The starting design was a 64-residue minibinder that laid two helices against mobile mystery protein A from Longimicrobium sp. Both the structures and the changes in binding described here came from computation, not from experiment.

Target sequence: MLKTNLMTSLAGQQTERRFSALREQAGLLATPKGGWIRLLRTSLGMRQQDLGARLGITAQAAGQLEQREMDEAVTLKALRQAADALGADLHYVLVPRQPLVATVEDRISRAARHLARQVDHTMRLENQATGDAASQMRIRHIEEQLRLTPSLVWTLPDDL

Starting binder sequence: NEKKLQKVVKLILKALIKIRKIKKKIKKADTKREKRRYERKLKRAKRRFKRLLKEYVEVEEKIQ

The predicted pose of the binder on its target:
Amino acid sequence: MLKTNLMTSLAGQQTERRFSALREQAGLLATPKGGWIRLLRTSLGMRQQDLGARLGITAQAAGQLEQREMDEAVTLKALRQAADALGADLHYVLVPRQPLVATVEDRISRAARHLARQVDHTMRLENQATGDAASQMRIRHIEEQLRLTPSLVWTLPDDL
Amino acid sequence: NEKKLQKVVKLILKALIKIRKIKKKIKKADTKREKRRYERKLKRAKRRFKRLLKEYVEVEEKIQ
């Protein structure tokens, strides 16, 4: 479980380094055009009937399994069983597109700007002046408060 | 006063979430009676949200 302060914890820093390394190698993780099952099978010189025999299915069913992988309609269980039959291990990853700290900070910033606008609007309805400097200071103050409990910002819609 | 500001910010966020949930229910309402019931709830939720924004300003001024 990630700690609430990803920027300062050792576990959070190790998690970010792991994802950074995976992002650098993302091209190697791309599924080949014909799928991983077909790539491994053909690289080993196996016919679909040979894979089928190892899985306890027909050659036709083995071909359908390869097609389901290409269509993203195969289960992780089926992929793992195919990997075992091919002498391979199934590993899968979910690779964040940007550092997790950046994702959380962007969410906090958007929430703080939204709340600050609501406060500024309320002050104008009460005939109280609001300047740009006061608005920016309010945004920073709200950001600081949200950093203490960042889970709350995830309950807001993405379109803030 | 800092802890009070943090509590008010949390309450403002929760009130905003409640308002958005009520707005979704109004959009999905099947009858005029159901829609009016949620519209009354929305009005009350908006009043609470505005009260919380005023409390935020009051607490913020004490810190300065």
């Amino acid at each position: 479980m990630l700690k609430t302060n990803l920027m300062t914890s050792l576990a959070g820093q190790q998690t970010e380094r792991r994802f950074s390394a995976l992002r650098e190698q993302a091209g190697l993780l791309a599924t080949p055009k014909g799928g991983w099952i077909r790539l491994l099978r053909t690289s080993l010189g196996m016919r679909q009937q040979d894979l089928g025999a190892r899985l306890g299915i027909t050659a036709q069913a083995a071909g359908q399994l390869e097609q389901r992988e290409m269509d993203e309609a195969v289960t992780l269980k089926a992929l793992r069983q195919a990997a075992d039959a091919l002498g391979a291990d199934l590993h899968y990853v979910l690779v964040p597109r940007q550092p997790l700290v950046a994702t959380v900070e962007d969410r906090i910033s958007r929430a703080a700007r939204h709340l600050a606008r609501q406060v500024d609007h309320t002050m104008r309805l009460e005939n109280q002046a609001t300047g740009d400097a006061a608005s920016q200071m309010r945004i920073r103050h709200i950001e600081e408060q949200l950093r203490l409990t960042p889970s709350l910002v995830w309950t807001l819609p993405d379109d803030l | 006063n800092e802890k009070k500001l943090q509590k008010v910010v949390k309450l403002i966020l929760k009130a905003l979430i409640k308002i958005r949930k009520i707005k979704k229910k109004i959009k999905k309402a099947d009858t005029k009676r159901e829609k009016r019931r949620y519209e009354r709830k929305l009005k009350r939720a908006k009043r609470r949200f505005k009260r919380l924004l005023k409390e935020y300003v009051e607490v913020e001024e004490k810190i300065q």

The binder's first helix ran from the target's Gln145 past Leu115, Leu152 and Leu156 to Pro157. Its second helix lay along the target's Gln118, Val119 and Thr122 and formed salt bridges with Glu126 and Arg138. Below, residues numbered up to 64 belong to the binder and those above 100 to the target. Each variant was built on, and compared with, the best design so far, called the template.

The first variant was L13I/Y56L. The binder's Leu13 had rested among the target's Leu115, Leu146, Leu152 and Leu156, and Tyr56 against Val119, Arg138 and Ile142. The mutant was predicted to bind more avidly than the starting design and became the template. Ile13 kept all those leucines except Leu146, Leu56 kept only Ile142, and Glu60 settled against Arg138. A smaller residue at 56 may have made room for that approach, although the two edits were not separated.

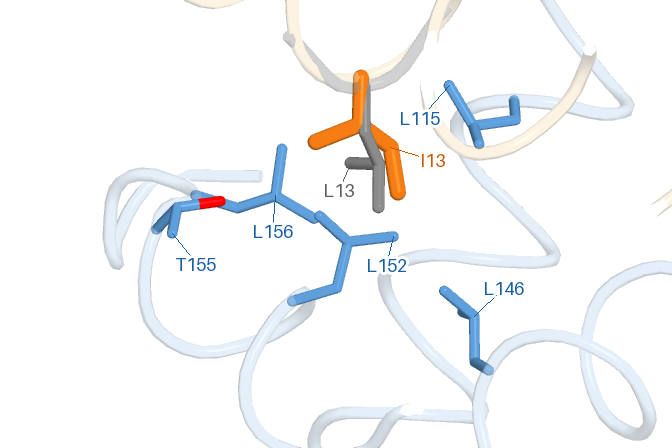
L13I beside the target's Leu115, Leu146, Leu152 and Leu156, with the old side chain gray, the new one orange and target residues blue. Here and below, any dashes link polar atoms that lie close in one sampled model; the text counts only contacts that most of the models share.

Q6F/V9I changed Gln6, which hydrogen-bonded to the target's Thr149, and Val9, which touched Gln145. Once these edits were introduced, the modelled interaction weakened. Phe6 lay against Gln145 and Ile9 reached His141, Ile142 and Gln145, but Leu5, Lys10 and Ile13 each lost a contact. Phenylalanine cannot supply the hydrogen bond, and the added bulk may have unsettled the first helix.

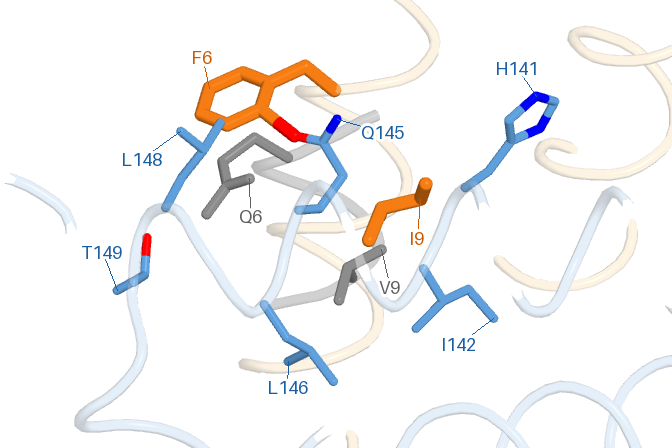
Q6F/V9I near the target's His141, Ile142, Gln145 and Thr149.

In L16Y/F49K, the replaced Leu16 had only grazed the target's His114, Leu115 and Leu156, while Phe49 had leaned on Gln118. The pair made predicted binding essentially no different, and the template was kept. Tyr16 spread over His114, Leu156, Pro157 and Leu160, and Lys49 hydrogen-bonded to Gln118. Both sites seemed open enough to accept polar groups.

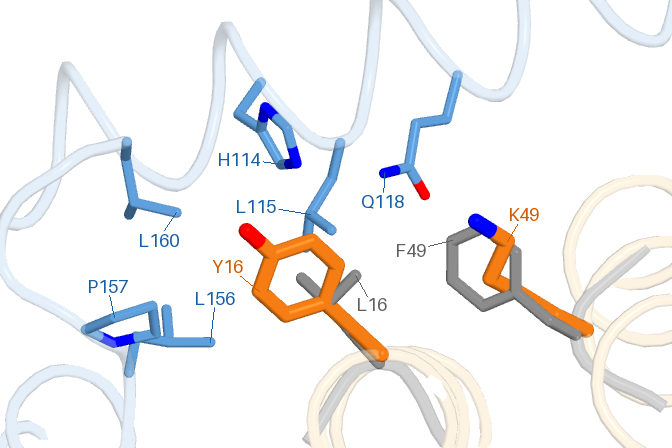
L16Y/F49K with the target's His114, Gln118, Leu156, Pro157 and Leu160.

I12W/I17L altered Ile12, which sat on the target's Leu115, and Ile17, which sat on Thr155. For this variant, computed affinity fell steeply. Trp12 reached Leu115, Val119 and Ile142, and Leu17 moved to Leu156. The binder shifted as a whole and lost its hydrogen bond to Thr149, suggesting that the indole ring did not fit the original arrangement, though Leu17 may have contributed.

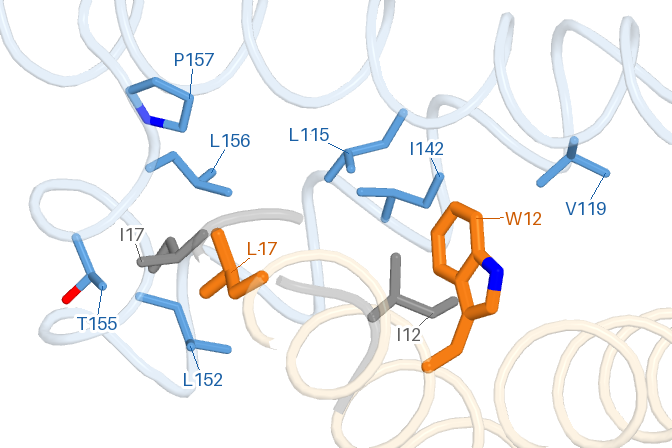
I12W/I17L among the target's Leu115, Val119, Ile142, Thr155 and Leu156.

I17A/R20A shortened Ile17, again on the target's Thr155, and Arg20, which lay against Pro157 and paired with Asp159. Predicted recognition of the target was far better, and this variant became the template. The alanines still touched Thr155 and Pro157, respectively. The Asp159 salt bridge and the Thr149 hydrogen bond were gone, but Ile13 gained Leu146, Leu16 gained Leu156 and Phe49 gained Leu115. Small side chains probably let the helix sit closer to the target's loop, improving hydrophobic packing nearby.

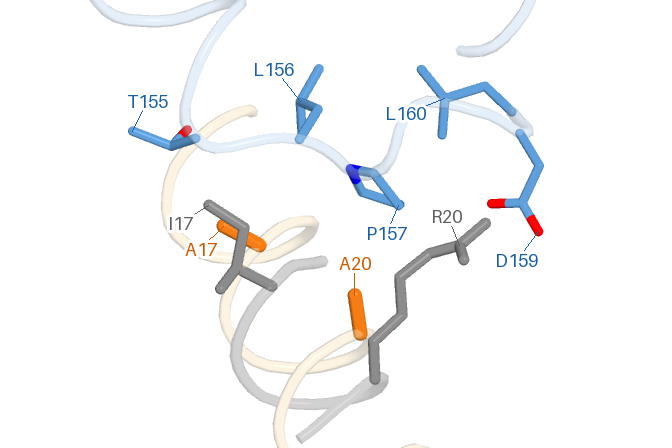
I17A/R20A facing the target's Thr155, Pro157 and Asp159.

K54Y/V57G replaced Lys54, which touched the target's Thr122 and formed a salt bridge with Glu126, and Val57, which brushed Val119, Met123 and Arg138. The mutant was expected to bind far less avidly than the template. Tyr54 met Glu126 without a complementary charge, and Gly57 retained only a faint contact with Val119. Glycine also tends to destabilize helices, so either edit could have been responsible.

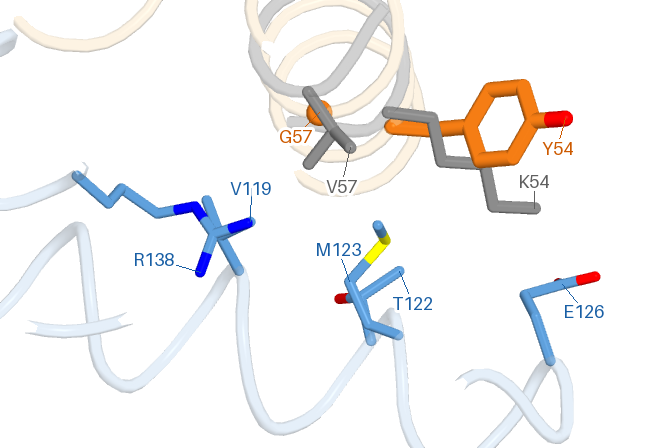
K54Y/V57G opposite the target's Val119, Thr122, Met123 and Glu126.

A17K/E60R put positive charges in place of Ala17, next to the target's Thr155, and Glu60, the salt-bridge partner of Arg138. With both introduced, the predicted interaction weakened drastically, and the binder could not be placed reliably. Arg60 would presumably repel Arg138, and a lysine would return bulk to position 17.

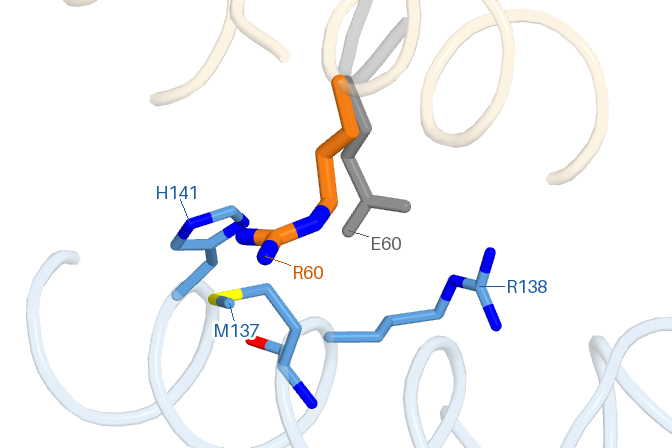
E60R laid onto the template's pose, near the target's Met137, Arg138 and His141.

E2Q/L16R involved Glu2, which scarcely reached the target's Gln145, and Leu16, now against His114 and Leu156. These edits left modelled binding about the same and were not retained. Gln2 remained peripheral, while Arg16 kept both contacts and added a hydrogen bond to His114. Its aliphatic stem apparently stood in for leucine.

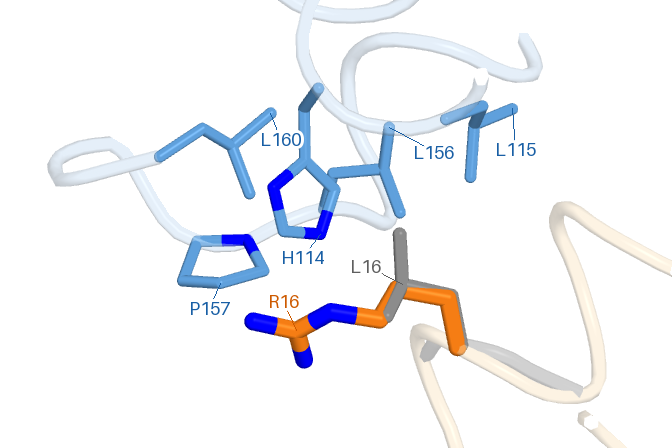
L16R beside the target's His114 and Leu156.

L53T/E60F changed Leu53, which covered the target's Gln118 and Val119, together with the Arg138 partner Glu60. Predicted affinity stayed roughly level, so the template stood. Thr53 kept Gln118, Phe60 lay against Arg138, His141 and Ile142, and Leu56 and Val57 took up Val119. The salt bridges to Arg138 and Glu126 both disappeared, so the new nonpolar packing may have compensated for them.

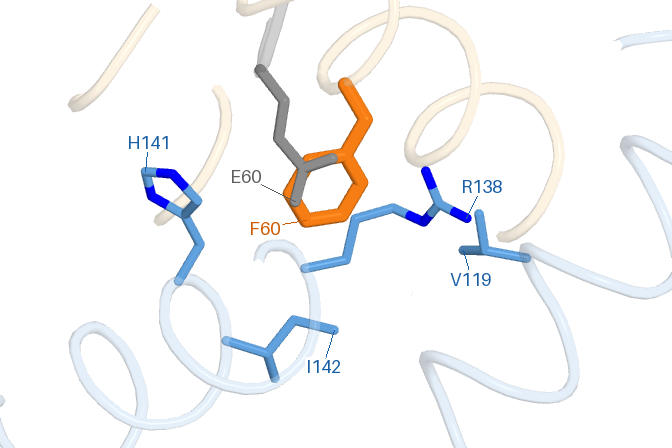
E60F with the target's Arg138, His141 and Ile142.

L53I/E60D made more conservative changes to the same residues, which faced Gln118, Val119 and Arg138 on the target. Computed recognition was poorer. Ile53 exchanged Gln118 for Thr122, and Asp60 kept the salt bridge and hydrogen-bonded to His141 but no longer lay closely along Arg138. Lys54 lost Thr122 and Leu56 lost Arg138. Preserving the charge was evidently insufficient, perhaps because the second helix packed less well.

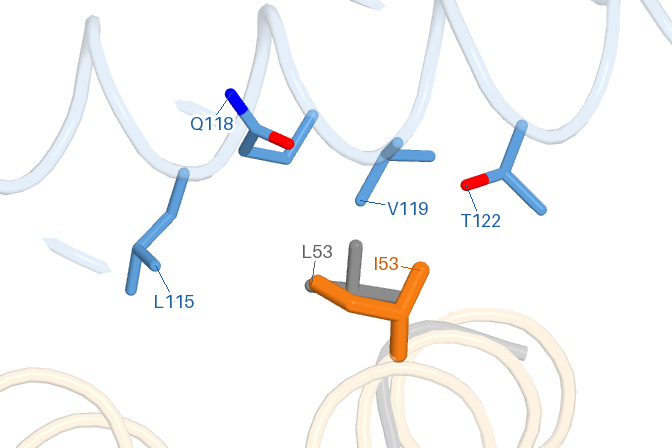
L53I near the target's Gln118, Val119 and Thr122.

F49L/E60Q removed the ring of Phe49 from the target's Leu115 and Gln118 and neutralized Glu60 opposite Arg138. The mutant was predicted to bind less avidly than the template. Leu49 hardly reached Gln118, while Gln60 stayed against Arg138 and hydrogen-bonded to it and to His141. Reduced contact at 49 or loss of the ion pair, with no aromatic packing to replace it, could account for the decline.

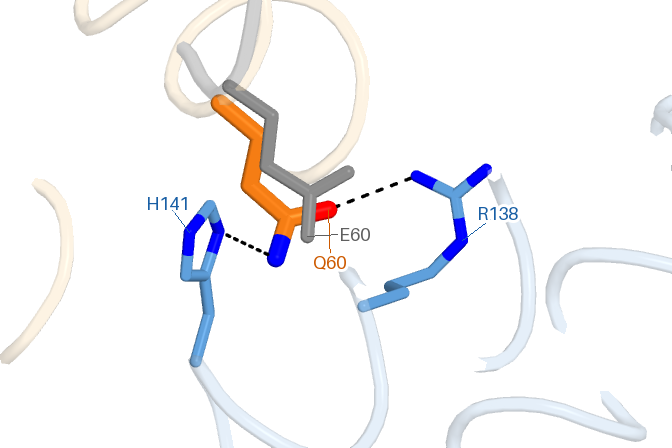
E60Q beside the target's Arg138 and His141.

K50R/E60R combined an edit at Lys50, only marginally in contact with the target's Thr122, with charge reversal at Glu60 opposite Arg138. The modelled interaction weakened severely, and again no dependable binding arrangement emerged. Since K50R was a mild change at the periphery and both unplaced variants shared Arg60, repulsion from Arg138 was the likeliest cause.

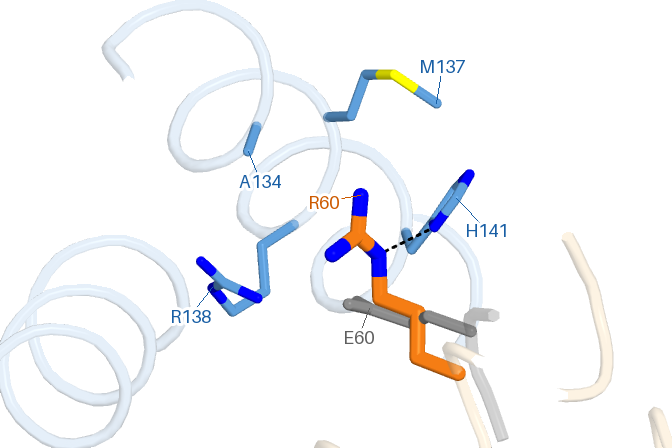
E60R near the target's Ala134, Met137, Arg138 and His141.

L16F/K54T replaced Leu16, on the target's His114 and Leu156, and Lys54, on Thr122 and Glu126. The edits made predicted binding weaker. Phe16 added Leu115, Pro157 and Leu160, but Thr54 only skimmed Met123 and Glu126, and Leu5, Lys10 and Ile12 lost contacts. Because tyrosine had been tolerated at 16, suspicion fell more on the short, uncharged threonine, though the first helix had also readjusted.

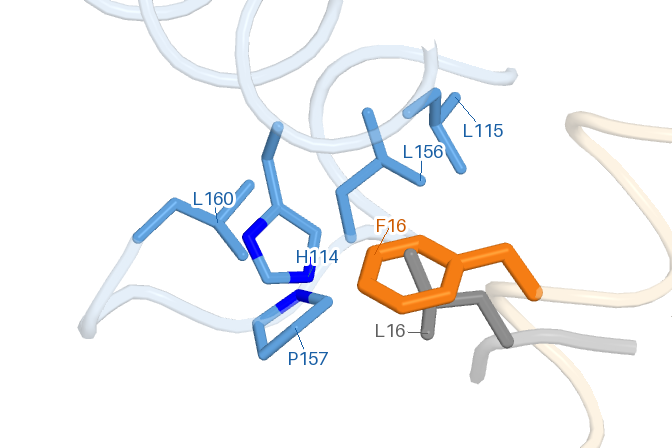
L16F among the target's His114, Leu115, Leu156, Pro157 and Leu160.

E2D/A20E changed Glu2, at the fringe of the target's Gln145, and Ala20, against Pro157. Expected affinity stayed about level, and the template was unchanged. Asp2 remained marginal and Glu20 kept the proline contact. Position 20 could thus accept a longer side chain, hinting that the earlier gain owed more to Ala17 or to removing arginine specifically.

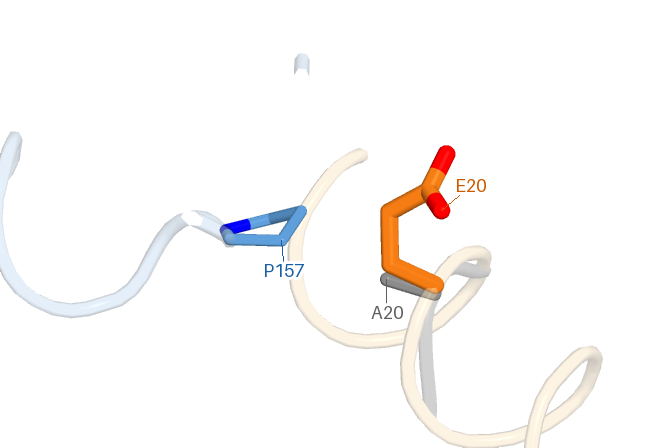
A20E beside the target's Pro157.

L56A/E60D shortened Leu56, which lay against the target's Arg138 and Ile142, and its neighbor Glu60, also on Arg138. Predicted recognition was much poorer. Ala56 made no consistent contact, although Asp60 preserved the salt bridge and Glu61 found a hydrogen bond to Gln128. Phe49 and Lys54 each lost a contact. The drop exceeded that of the other Asp60 variant, plausibly because alanine left a gap over Ile142.

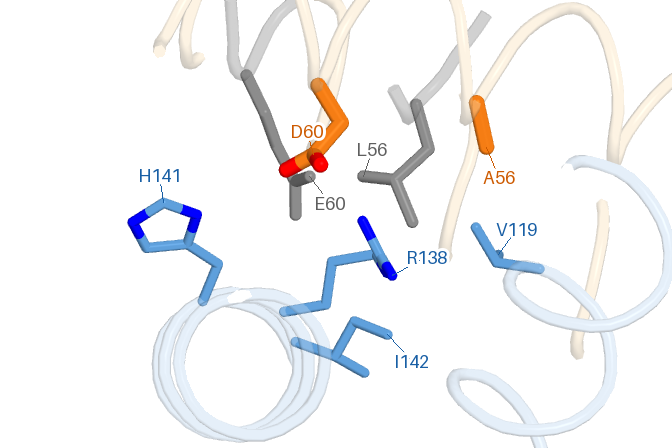
L56A/E60D opposite the target's Val119, Arg138, His141 and Ile142.

E2M/K10R altered Glu2, just within reach of the target's Gln145, and Lys10, which lay across Leu152. The modelled interaction persisted essentially unaltered, and neither edit was kept. Met2 stayed at the margin and Arg10 covered Leu152, probably because lysine and arginine offer similar hydrocarbon stems.

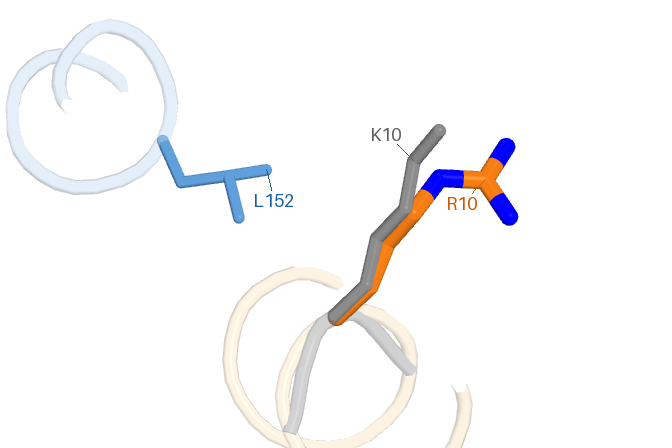
K10R against the target's Leu152.

L16A/L56Y trimmed Leu16, on the target's His114 and Leu156, and restored the original tyrosine in place of Leu56, on Arg138 and Ile142. This made computed binding far weaker. Ala16 merely brushed Leu115 and Leu156, while Tyr56 touched Val119 and Arg138 but not Ile142. Both hydrophobic contacts appeared to suffer, consistent with the first variant's suggestion that leucine suited position 56.

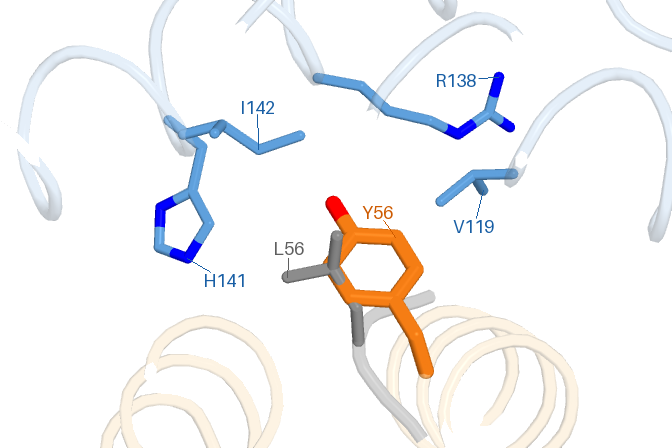
L56Y near the target's Val119, Arg138 and Ile142.

K54R/E60W changed both salt-bridging residues, Lys54 opposite the target's Glu126 and Glu60 opposite Arg138. Predicted affinity fell. Arg54 kept its charge but made little contact with Thr122 or Glu126. Trp60 spanned Val119, Arg138, His141 and Ile142 and hydrogen-bonded to His141, yet Leu53 lost Val119 and Leu56 lost Arg138. Unlike phenylalanine, the larger ring may have displaced its neighbors too much to offset the missing ion pairs.

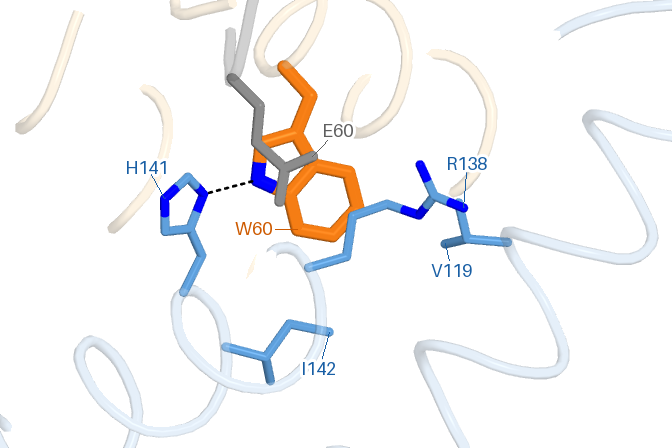
E60W among the target's Val119, Arg138, His141 and Ile142.

V9I/I12L modified Val9, against the target's Gln145 and Leu146, and Ile12, against Leu115. Modelled recognition was intact but no better, so the template remained. Ile9 additionally reached Ile142, and Leu12 kept Leu115. Similar aliphatic residues seemed interchangeable here, which pointed to Phe6 as the likelier liability in Q6F/V9I.

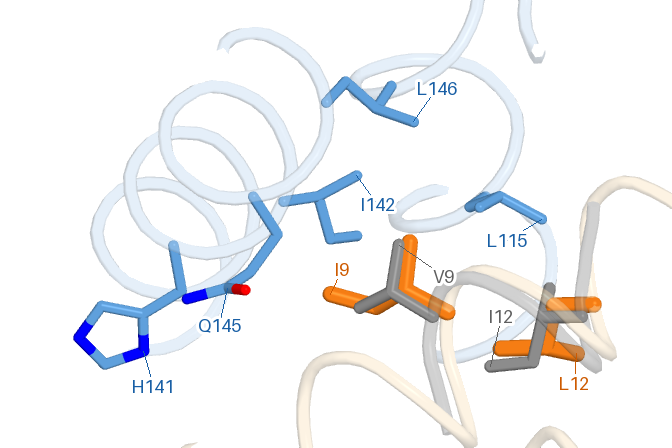
V9I/I12L with the target's Leu115, Ile142, Gln145 and Leu146.

The best design overall was L13I/I17A/R20A/Y56L. It was predicted to bind far better than the starting design, and its interface was modelled with confidence.

Final binder sequence: NEKKLQKVVKLIIKALAKIAKIKKKIKKADTKREKRRYERKLKRAKRRFKRLLKELVEVEEKIQ

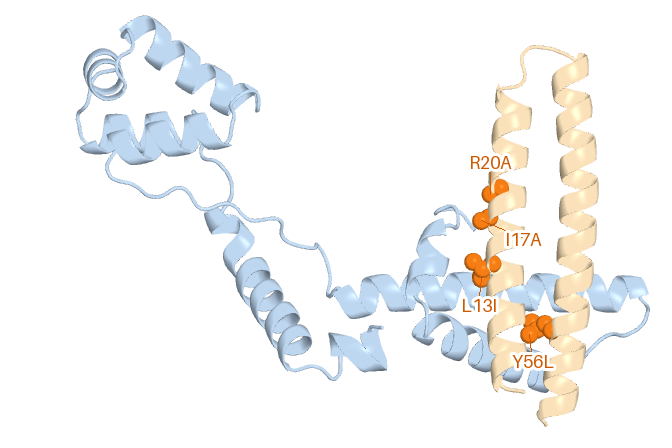
The final complex, with the target pale blue, the binder pale orange and side chains that differ from the start as orange spheres.

Overall, the predictions favored a close, largely aliphatic fit over added bulk, although paired edits left individual contributions uncertain. On the binder's first helix, medium-sized hydrophobic residues at 9, 12 and 13 covered the target's Leu115, Gln145, Leu146, Leu152 and Leu156. Position 16 accepted leucine, tyrosine or arginine against His114 and Leu156, and position 10 either lysine or arginine over Leu152. Alanine was favored at 17, facing Thr155, while position 20 took alanine or glutamate and position 2 mattered little.

On the second helix, the predictions supported Phe49 and Leu53 along the target's Gln118, Lys54 opposite Glu126, Leu56 over Ile142 and Glu60 against Arg138. Lys49 and the Thr53/Phe60 combination were tolerated without benefit. The feature most clearly to avoid was arginine at 60, facing the target's own arginine. The other large predicted losses accompanied tryptophan at 12, larger residues at 17, alanine at 16, alanine or tyrosine at 56, and tyrosine at 54 paired with glycine at 57.